A binder for this site on the Roadblock/LC7 domain protein from Teredinibacter turnerae had to cover a chemically mixed surface. Methionines, alanines, an isoleucine and a loop phenylalanine offered nonpolar packing, but among them lay serines, a lysine and several carboxylates, which are costly to bury without partners. Every structure and outcome here was computed, and nothing was measured.

Target: MKKIASDLIPIVEEHCKQLLQETSGVFTVVLATADGFDIASASIRGTDPAKIAAMSSSMMSICAAAADETHLGSTNGMTITSDKGLLYSTYIEINGLNYILCVIADSSVIQAQVIYRCNDLSKRLKFL

Starting 63-residue minibinder: SRRLIRLYRRLIRILRRKIRIWQRAIRDNPGISKQKAKSLNDVIALNKSTIAALQRLIAALQQ

The predicted pose of the binder on its target:
């Protein structure tokens, strides 16, 4: 299993910044290991990427258990919808390992755009 | 009821596993920043609180 090399982290952070810039309403992007350790992030607000990574890891595992219990198959992601915005979290694969991509946005965001941009980022990082 | 108790117990195991992973990371990484360690400890506390709530739900269902 290959971890992302430390000299590639700035490249990953640049992709996080691009997602932030290209998706209206997004204000925080965090990439984390599946166990909830932050790898890279970009934000236009104050943020705690370690806390976001850890919380997303726990929530994705809970969602996977719920999907299994309700026979929905493999969990790809989850969305928290709130009066001030949304949090979208999804698994993405980089060099055969699963990571968590977490995007936080205000209420102006179009969720379909977030999902599309996250899939696009996943494709760009797949063979990093 | 029995399915719900099994689900709650599965969620408790998931949350306990995350706690162990993060506690190990703090213990085994003496170079960890104070801010990162605090953030992990805050989420550990959140997981412990969630476990306690799940345990109370299981107890209520077993009455």
């Amino acid at each position: 299993m290959k971890k992302i090399a430390s000299d590639l982290i700035p490249i990953v952070e640049e992709h996080c910044k691009q997602l932030l810039q290209e998706t209206s309403g997004v204000f925080t992007v965090v990439l984390a290991t599946a166990d909830g350790f932050d790898i890279a992030s970009a934000s236009i607000r104050g943020t705690d990427p370690a806390k976001i990574a850890a919380m997303s890891s726990s929530m994705m595992s809970i969602c996977a258990a719920a999907a299994d219990e309700t026979h929905l198959g493999s969990t790809n992601g989850m969305t928290i919808t709130s009066d001030k915005g949304l949090l979208y979290s999804t698994y993405i694969e980089i060099n055969g390992l699963n990571y968590i991509l977490c995007v936080i946005a205000d209420s102006s965001v179009i969720q379909a755009q977030v999902i599309y941009r996250c899939n696009d980022l996943s494709k760009r990082l797949k063979f990093l | 009821s029995r399915r719900l108790i099994r689900l709650y117990r599965r969620l408790i195991r998931i949350l306990r596993r995350k706690i162990r992973i993060w506690q190990r990371a703090i213990r085994d990484n003496p170079g960890i920043s104070k801010q990162k360690a605090k953030s992990l400890n805050d989420v550990i506390a959140l997981n412990k609180s969630t476990i306690a709530a799940l345990q109370r739900l299981i107890a209520a269902l077993q009455q």

Substitutions always refer to the binder. Each mutant was built on, and compared with, the incumbent, meaning the best design up to that point.

## Mutant 1: W22F, D42E

On the first helix, W22 packed against target F37 and A54 and hydrogen-bonded to the target D35 backbone. On the second, D42 formed a salt bridge with target K51.

Computed binding went up, making this the incumbent. F22 kept the packing without the hydrogen bond, suggesting that this bond was dispensable. E42 kept the salt bridge but approached the like charge of target D48. Neither substitution could be credited alone.

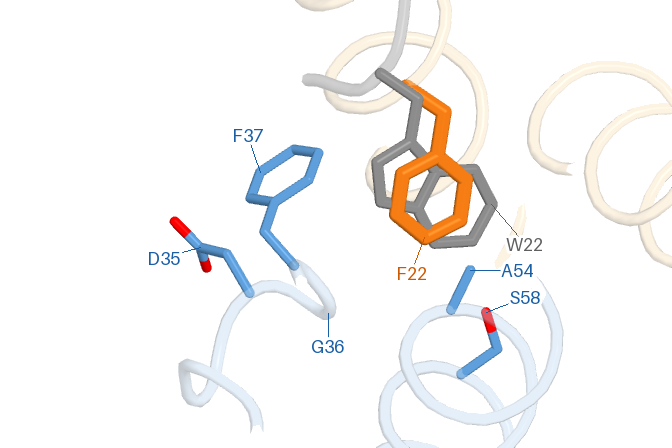
W22F near target F37 and A54, with the old side chain gray, the new one orange and target residues blue. Throughout, dashed lines are the polar contacts of just the one model drawn; the text follows the consensus of the predictions, so the two can differ.

## Mutant 2: K18E, L46Y

K18 hydrogen-bonded to target S57 and lay against S58, while L46 touched target M55.

Predicted binding was much weaker, and no reliable complex emerged. A carboxylate near target D35 might have been repelled, though the tyrosine could also have contributed.

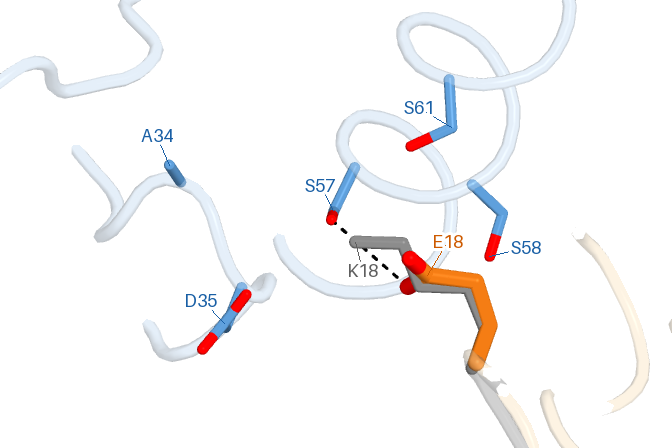
K18E beside target D35, S57 and S58.

## Mutant 3: K18Q, S39K

This mutant changed the same lysine along with S39, which hydrogen-bonded to target D48 and rested on K51.

The predicted effect was strongly negative, leaving the binder's placement uncertain. Glutamine removed a charge near the acidic loop, and the new lysine may have crowded or repelled target K51.

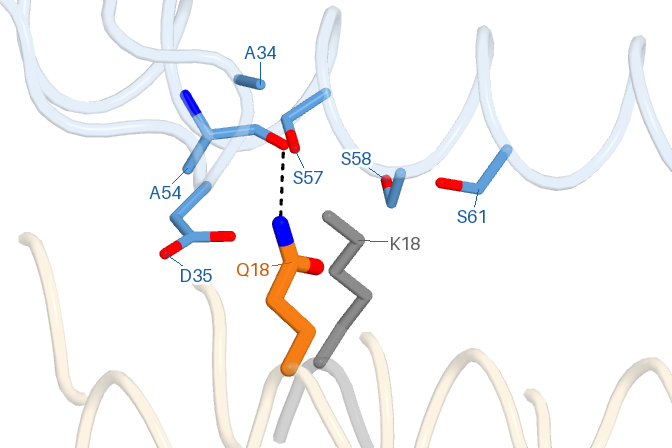
K18Q with target S57 and S58.

## Mutant 4: I14V, R17K, K36L

I14 packed against target S61, and R17 grazed target D35. K36 paired with target D38 and touched A50.

Computed binding went down. V14 still reached S61, but K17 had no stable partner and L36 only brushed A50. Losing the D38 salt bridge was a plausible cause.

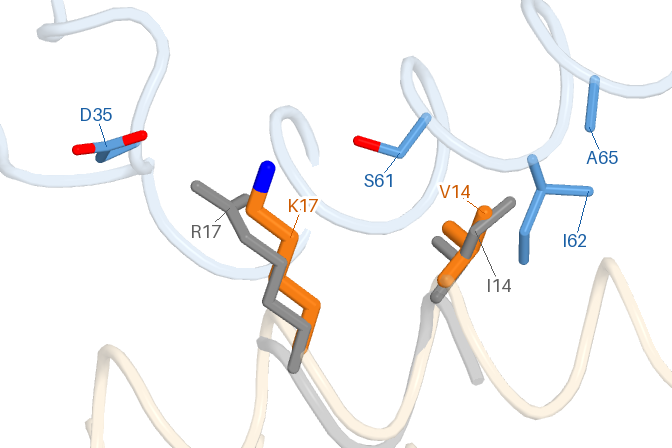
I14V and R17K with target D35 and S61.

## Mutant 5: I14F, K36E

Here the isoleucine over target S61 became aromatic, and the lysine paired with target D38 became acidic.

The pair was predicted to weaken binding greatly and gave no trustworthy binding mode. Repulsion from D38 was one likely problem, and the ring's bulk may have been another.

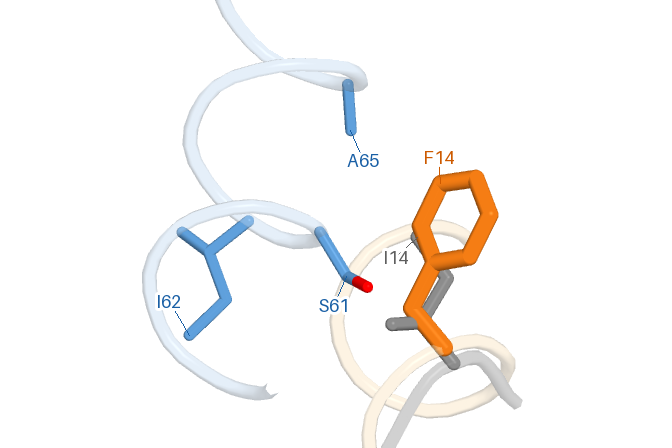
I14F near target S61, I62 and A65.

## Mutant 6: I14K, A25E

I14 sat on target S61, and A25 on target F37.

Predicted binding was essentially unchanged, so the incumbent stayed. K14 lay across S61 and A65, E25 still touched F37, and binder R10 gained a salt bridge to target E69. Both positions apparently tolerated charge, perhaps because the side chains' methylenes could do the packing.

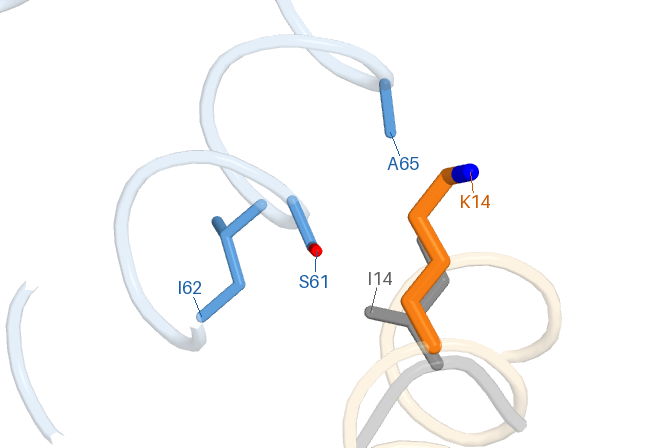
I14K alongside target S61 and A65.

## Mutant 7: R10V, F22M

R10 packed on target A65 and formed a salt bridge with D68. F22 covered target F37 and A54.

The predicted effect was negative. V10 made no lasting contact, and M22 only skimmed A54. An ion pair and aromatic packing disappeared together, so either could have explained the decline.

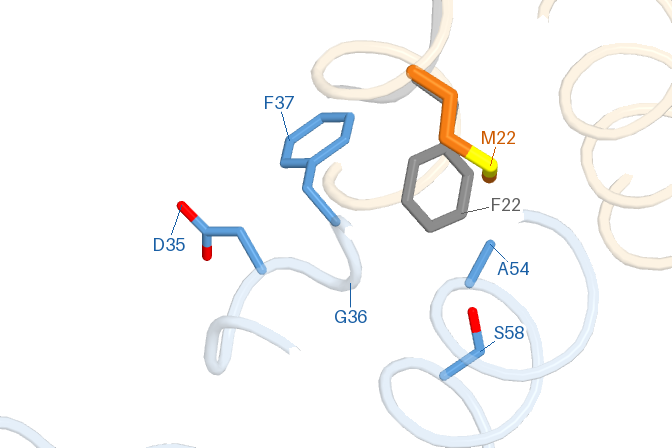
F22M near target F37 and A54.

## Mutant 8: F22L, S39D

Leucine replaced the ring on target F37 and A54, and aspartate replaced the serine bonded to target D48.

Computed binding went down sharply, with no dependable docked structure. Aspartate probably repelled D48, and leucine may have covered F37 less well.

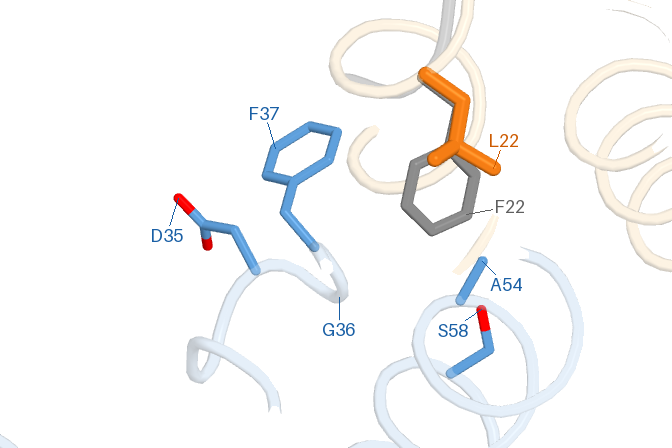
F22L with target F37 and A54.

## Mutant 9: F22Y, A25G

Both original residues packed against target F37, and F22 also met A54.

These changes were predicted to diminish binding greatly. Y22 retained the packing and added a hydrogen bond to the A54 backbone, while G25 hardly reached F37. Elsewhere, binder N47 lost its bond to target S58, and binder S39 came off target K51. Accommodating the hydroxyl may have shifted the binder.

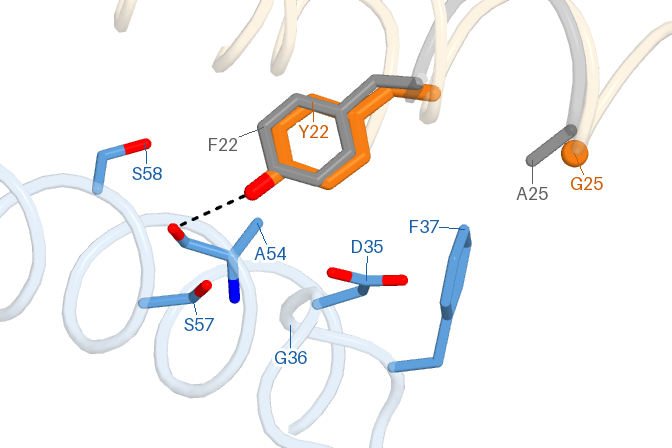
F22Y and A25G around target F37 and A54.

## Mutant 10: I21R, F22W, S39Y

I21 lay on target D35 and F37, F22 on F37 and A54, and S39 against D48 and K51.

Predicted binding was far weaker, and the complex could not be placed reliably. All three side chains grew, so crowding was plausible. Tryptophan had docked in the starting design, which cast more suspicion on the other two.

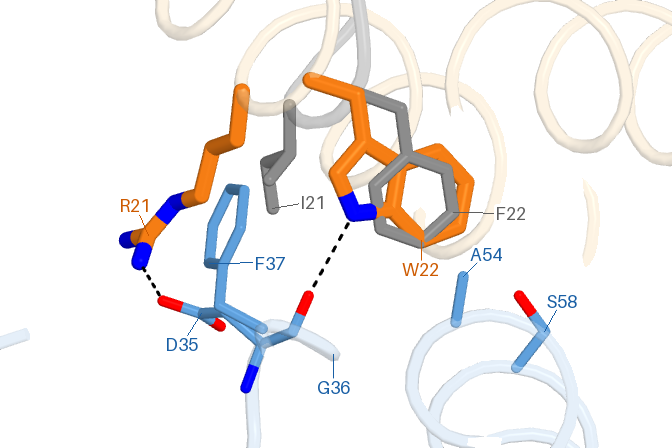
F22W and I21R near target D35, F37 and A54.

## Mutant 11: K18M, L46R

The residues exchanged were K18, at target S57 and S58, and L46, on target M55.

The predicted effect was heavily negative, without a credible bound arrangement. Like the other replacements for K18, methionine lacked the positive charge, but putting arginine on a nonpolar patch could have hurt too.

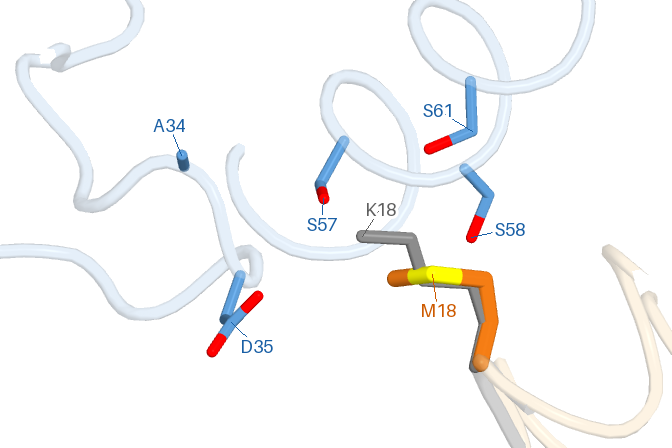
K18M beside target S57 and S58.

## Mutant 12: Q35T, S39N

Binder Q35 made glancing contact with target D48, while S39 hydrogen-bonded to it and touched K51.

Computed binding went down a long way. Yet T35 still grazed D48, and N39 kept both of serine's interactions. The contacts did not explain the loss.

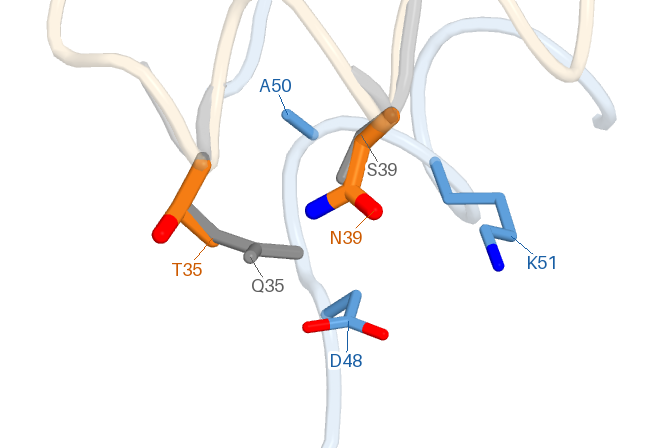
S39N and Q35T by target D48 and K51.

## Mutant 13: L7F, L46W

L7, on the first helix, touched target E69. L46, on the second, touched target M55.

The pair was predicted to boost binding greatly and became the incumbent. F7 spread over target A65, A66 and E69, W46 spanned M55 and M59, and binder L11 packed against target I62. The larger rings probably buried nonpolar surface that the leucines had missed, though their separate shares were unknown.

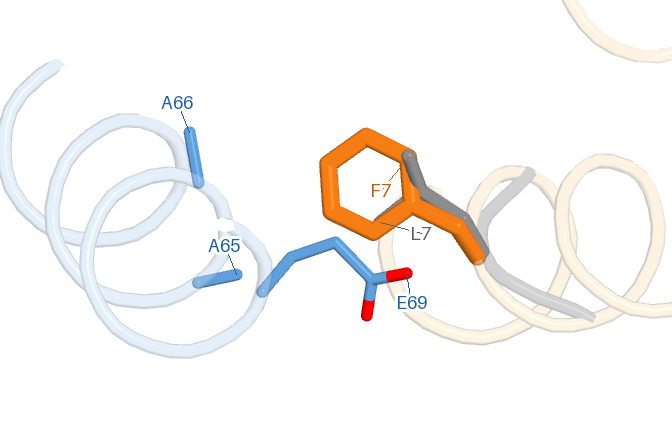
L7F with target A65, A66 and E69.

## Mutant 14: A25M, S39A

A25 rested on target F37, and S39 supplied a hydroxyl to target D48.

Predicted binding was much weaker. A39 touched target A50 and K51 but could not bond to D48. M25 packed on target D35, G36 and F37, while binder I21 and F22 both lost F37. The methionine may have displaced more useful packing than it added.

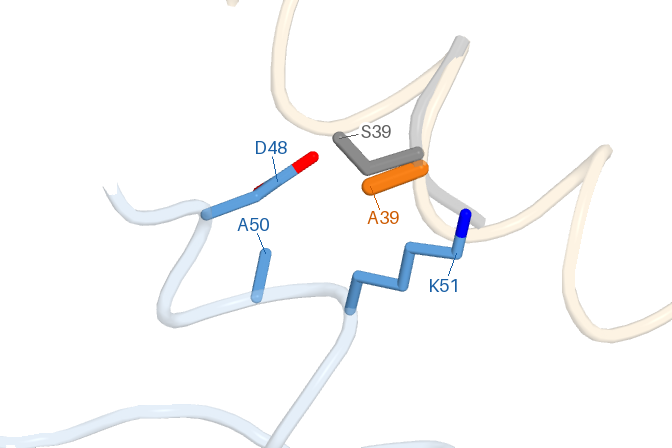
S39A near target D48, A50 and K51.

## Mutant 15: A25G, E42D, T50I

A25 touched target F37, E42 paired with target K51 while lying near D48, and binder T50 had no consistent target contact.

The combination was predicted to strengthen binding and took over as incumbent. The restored D42 kept the salt bridge and packed on K51 without approaching D48, perhaps easing repulsion. G25 scarcely met F37, which binder L40 now contacted, and I50 still had no steady partner. Glycine's presence here suggested that tyrosine had been the larger problem in mutant 9.

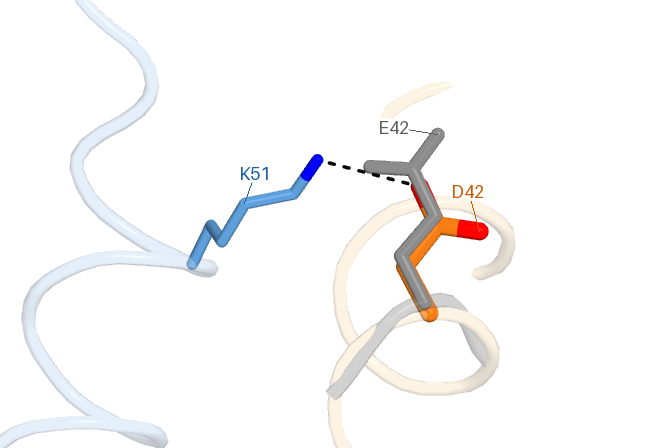
E42D beside target K51.

## Mutant 16: F22I, K34P, K36S

F22 packed on target F37 and A54, and K36 engaged target D38 and A50. Binder K34 made no regular contact.

Computed binding went down. I22 only brushed its partners, S36 lost the salt bridge, and binder L40 moved from target F37 to A50. Those losses offered a likely explanation, although P34, which stayed off the target, might also have disturbed its helix.

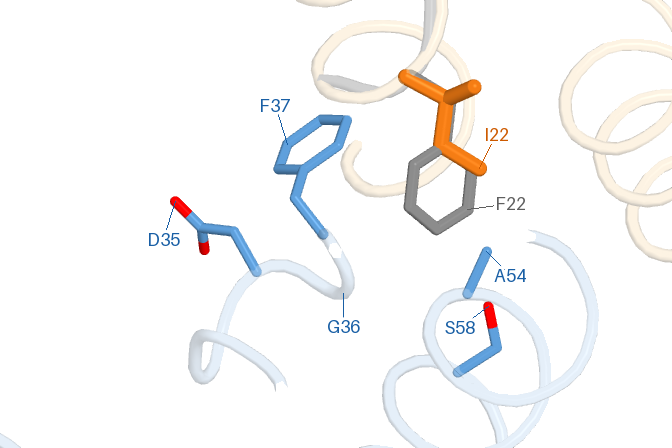
F22I with target F37 and A54.

## What the predictions favored

Mutant 15 was the best overall, carrying L7F, W22F, A25G, L46W and T50I. Its interface was confidently modelled, and its predicted binding was far stronger than the starting design's.

Final sequence: SRRLIRFYRRLIRILRRKIRIFQRGIRDNPGISKQKAKSLNDVIAWNKSIIAALQRLIAALQQ

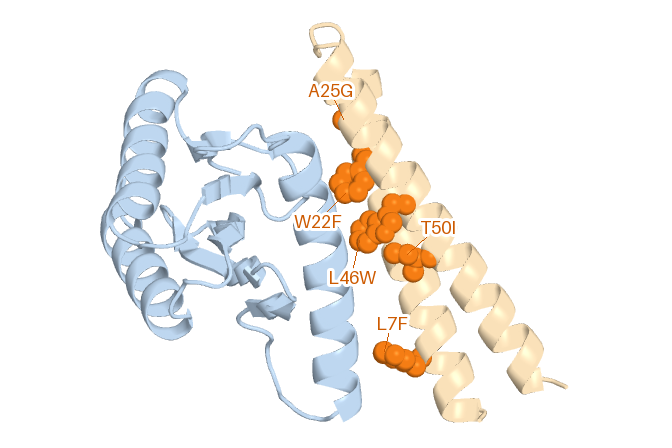
The final complex, with the target pale blue, the binder pale orange and side chains that differ from the start as orange spheres.

The predictions favored aromatic binder residues at three places: F7 over target A65 and A66, F22 against F37 and A54, and W46 across M55 and M59. Nonpolar packing continued with binder L11 and L15 on target I62, I21 and L40 on F37, and V43 on A54 and M55.

The preferred polar pairings, binder first, were R10 with D68, K18 with S57, K36 with D38, S39 with D48, D42 with K51, and N47 with S58. Position 14 accepted isoleucine or lysine, and position 25 could be as small as glycine.

The changes to avoid were replacing K18 or S39, removing the charge at 10 or 36, placing acids against the target's aspartates, and swapping F22 for an aliphatic residue or tyrosine. Each accompanied weaker predicted binding, but always alongside other substitutions, so these preferences remained inferences.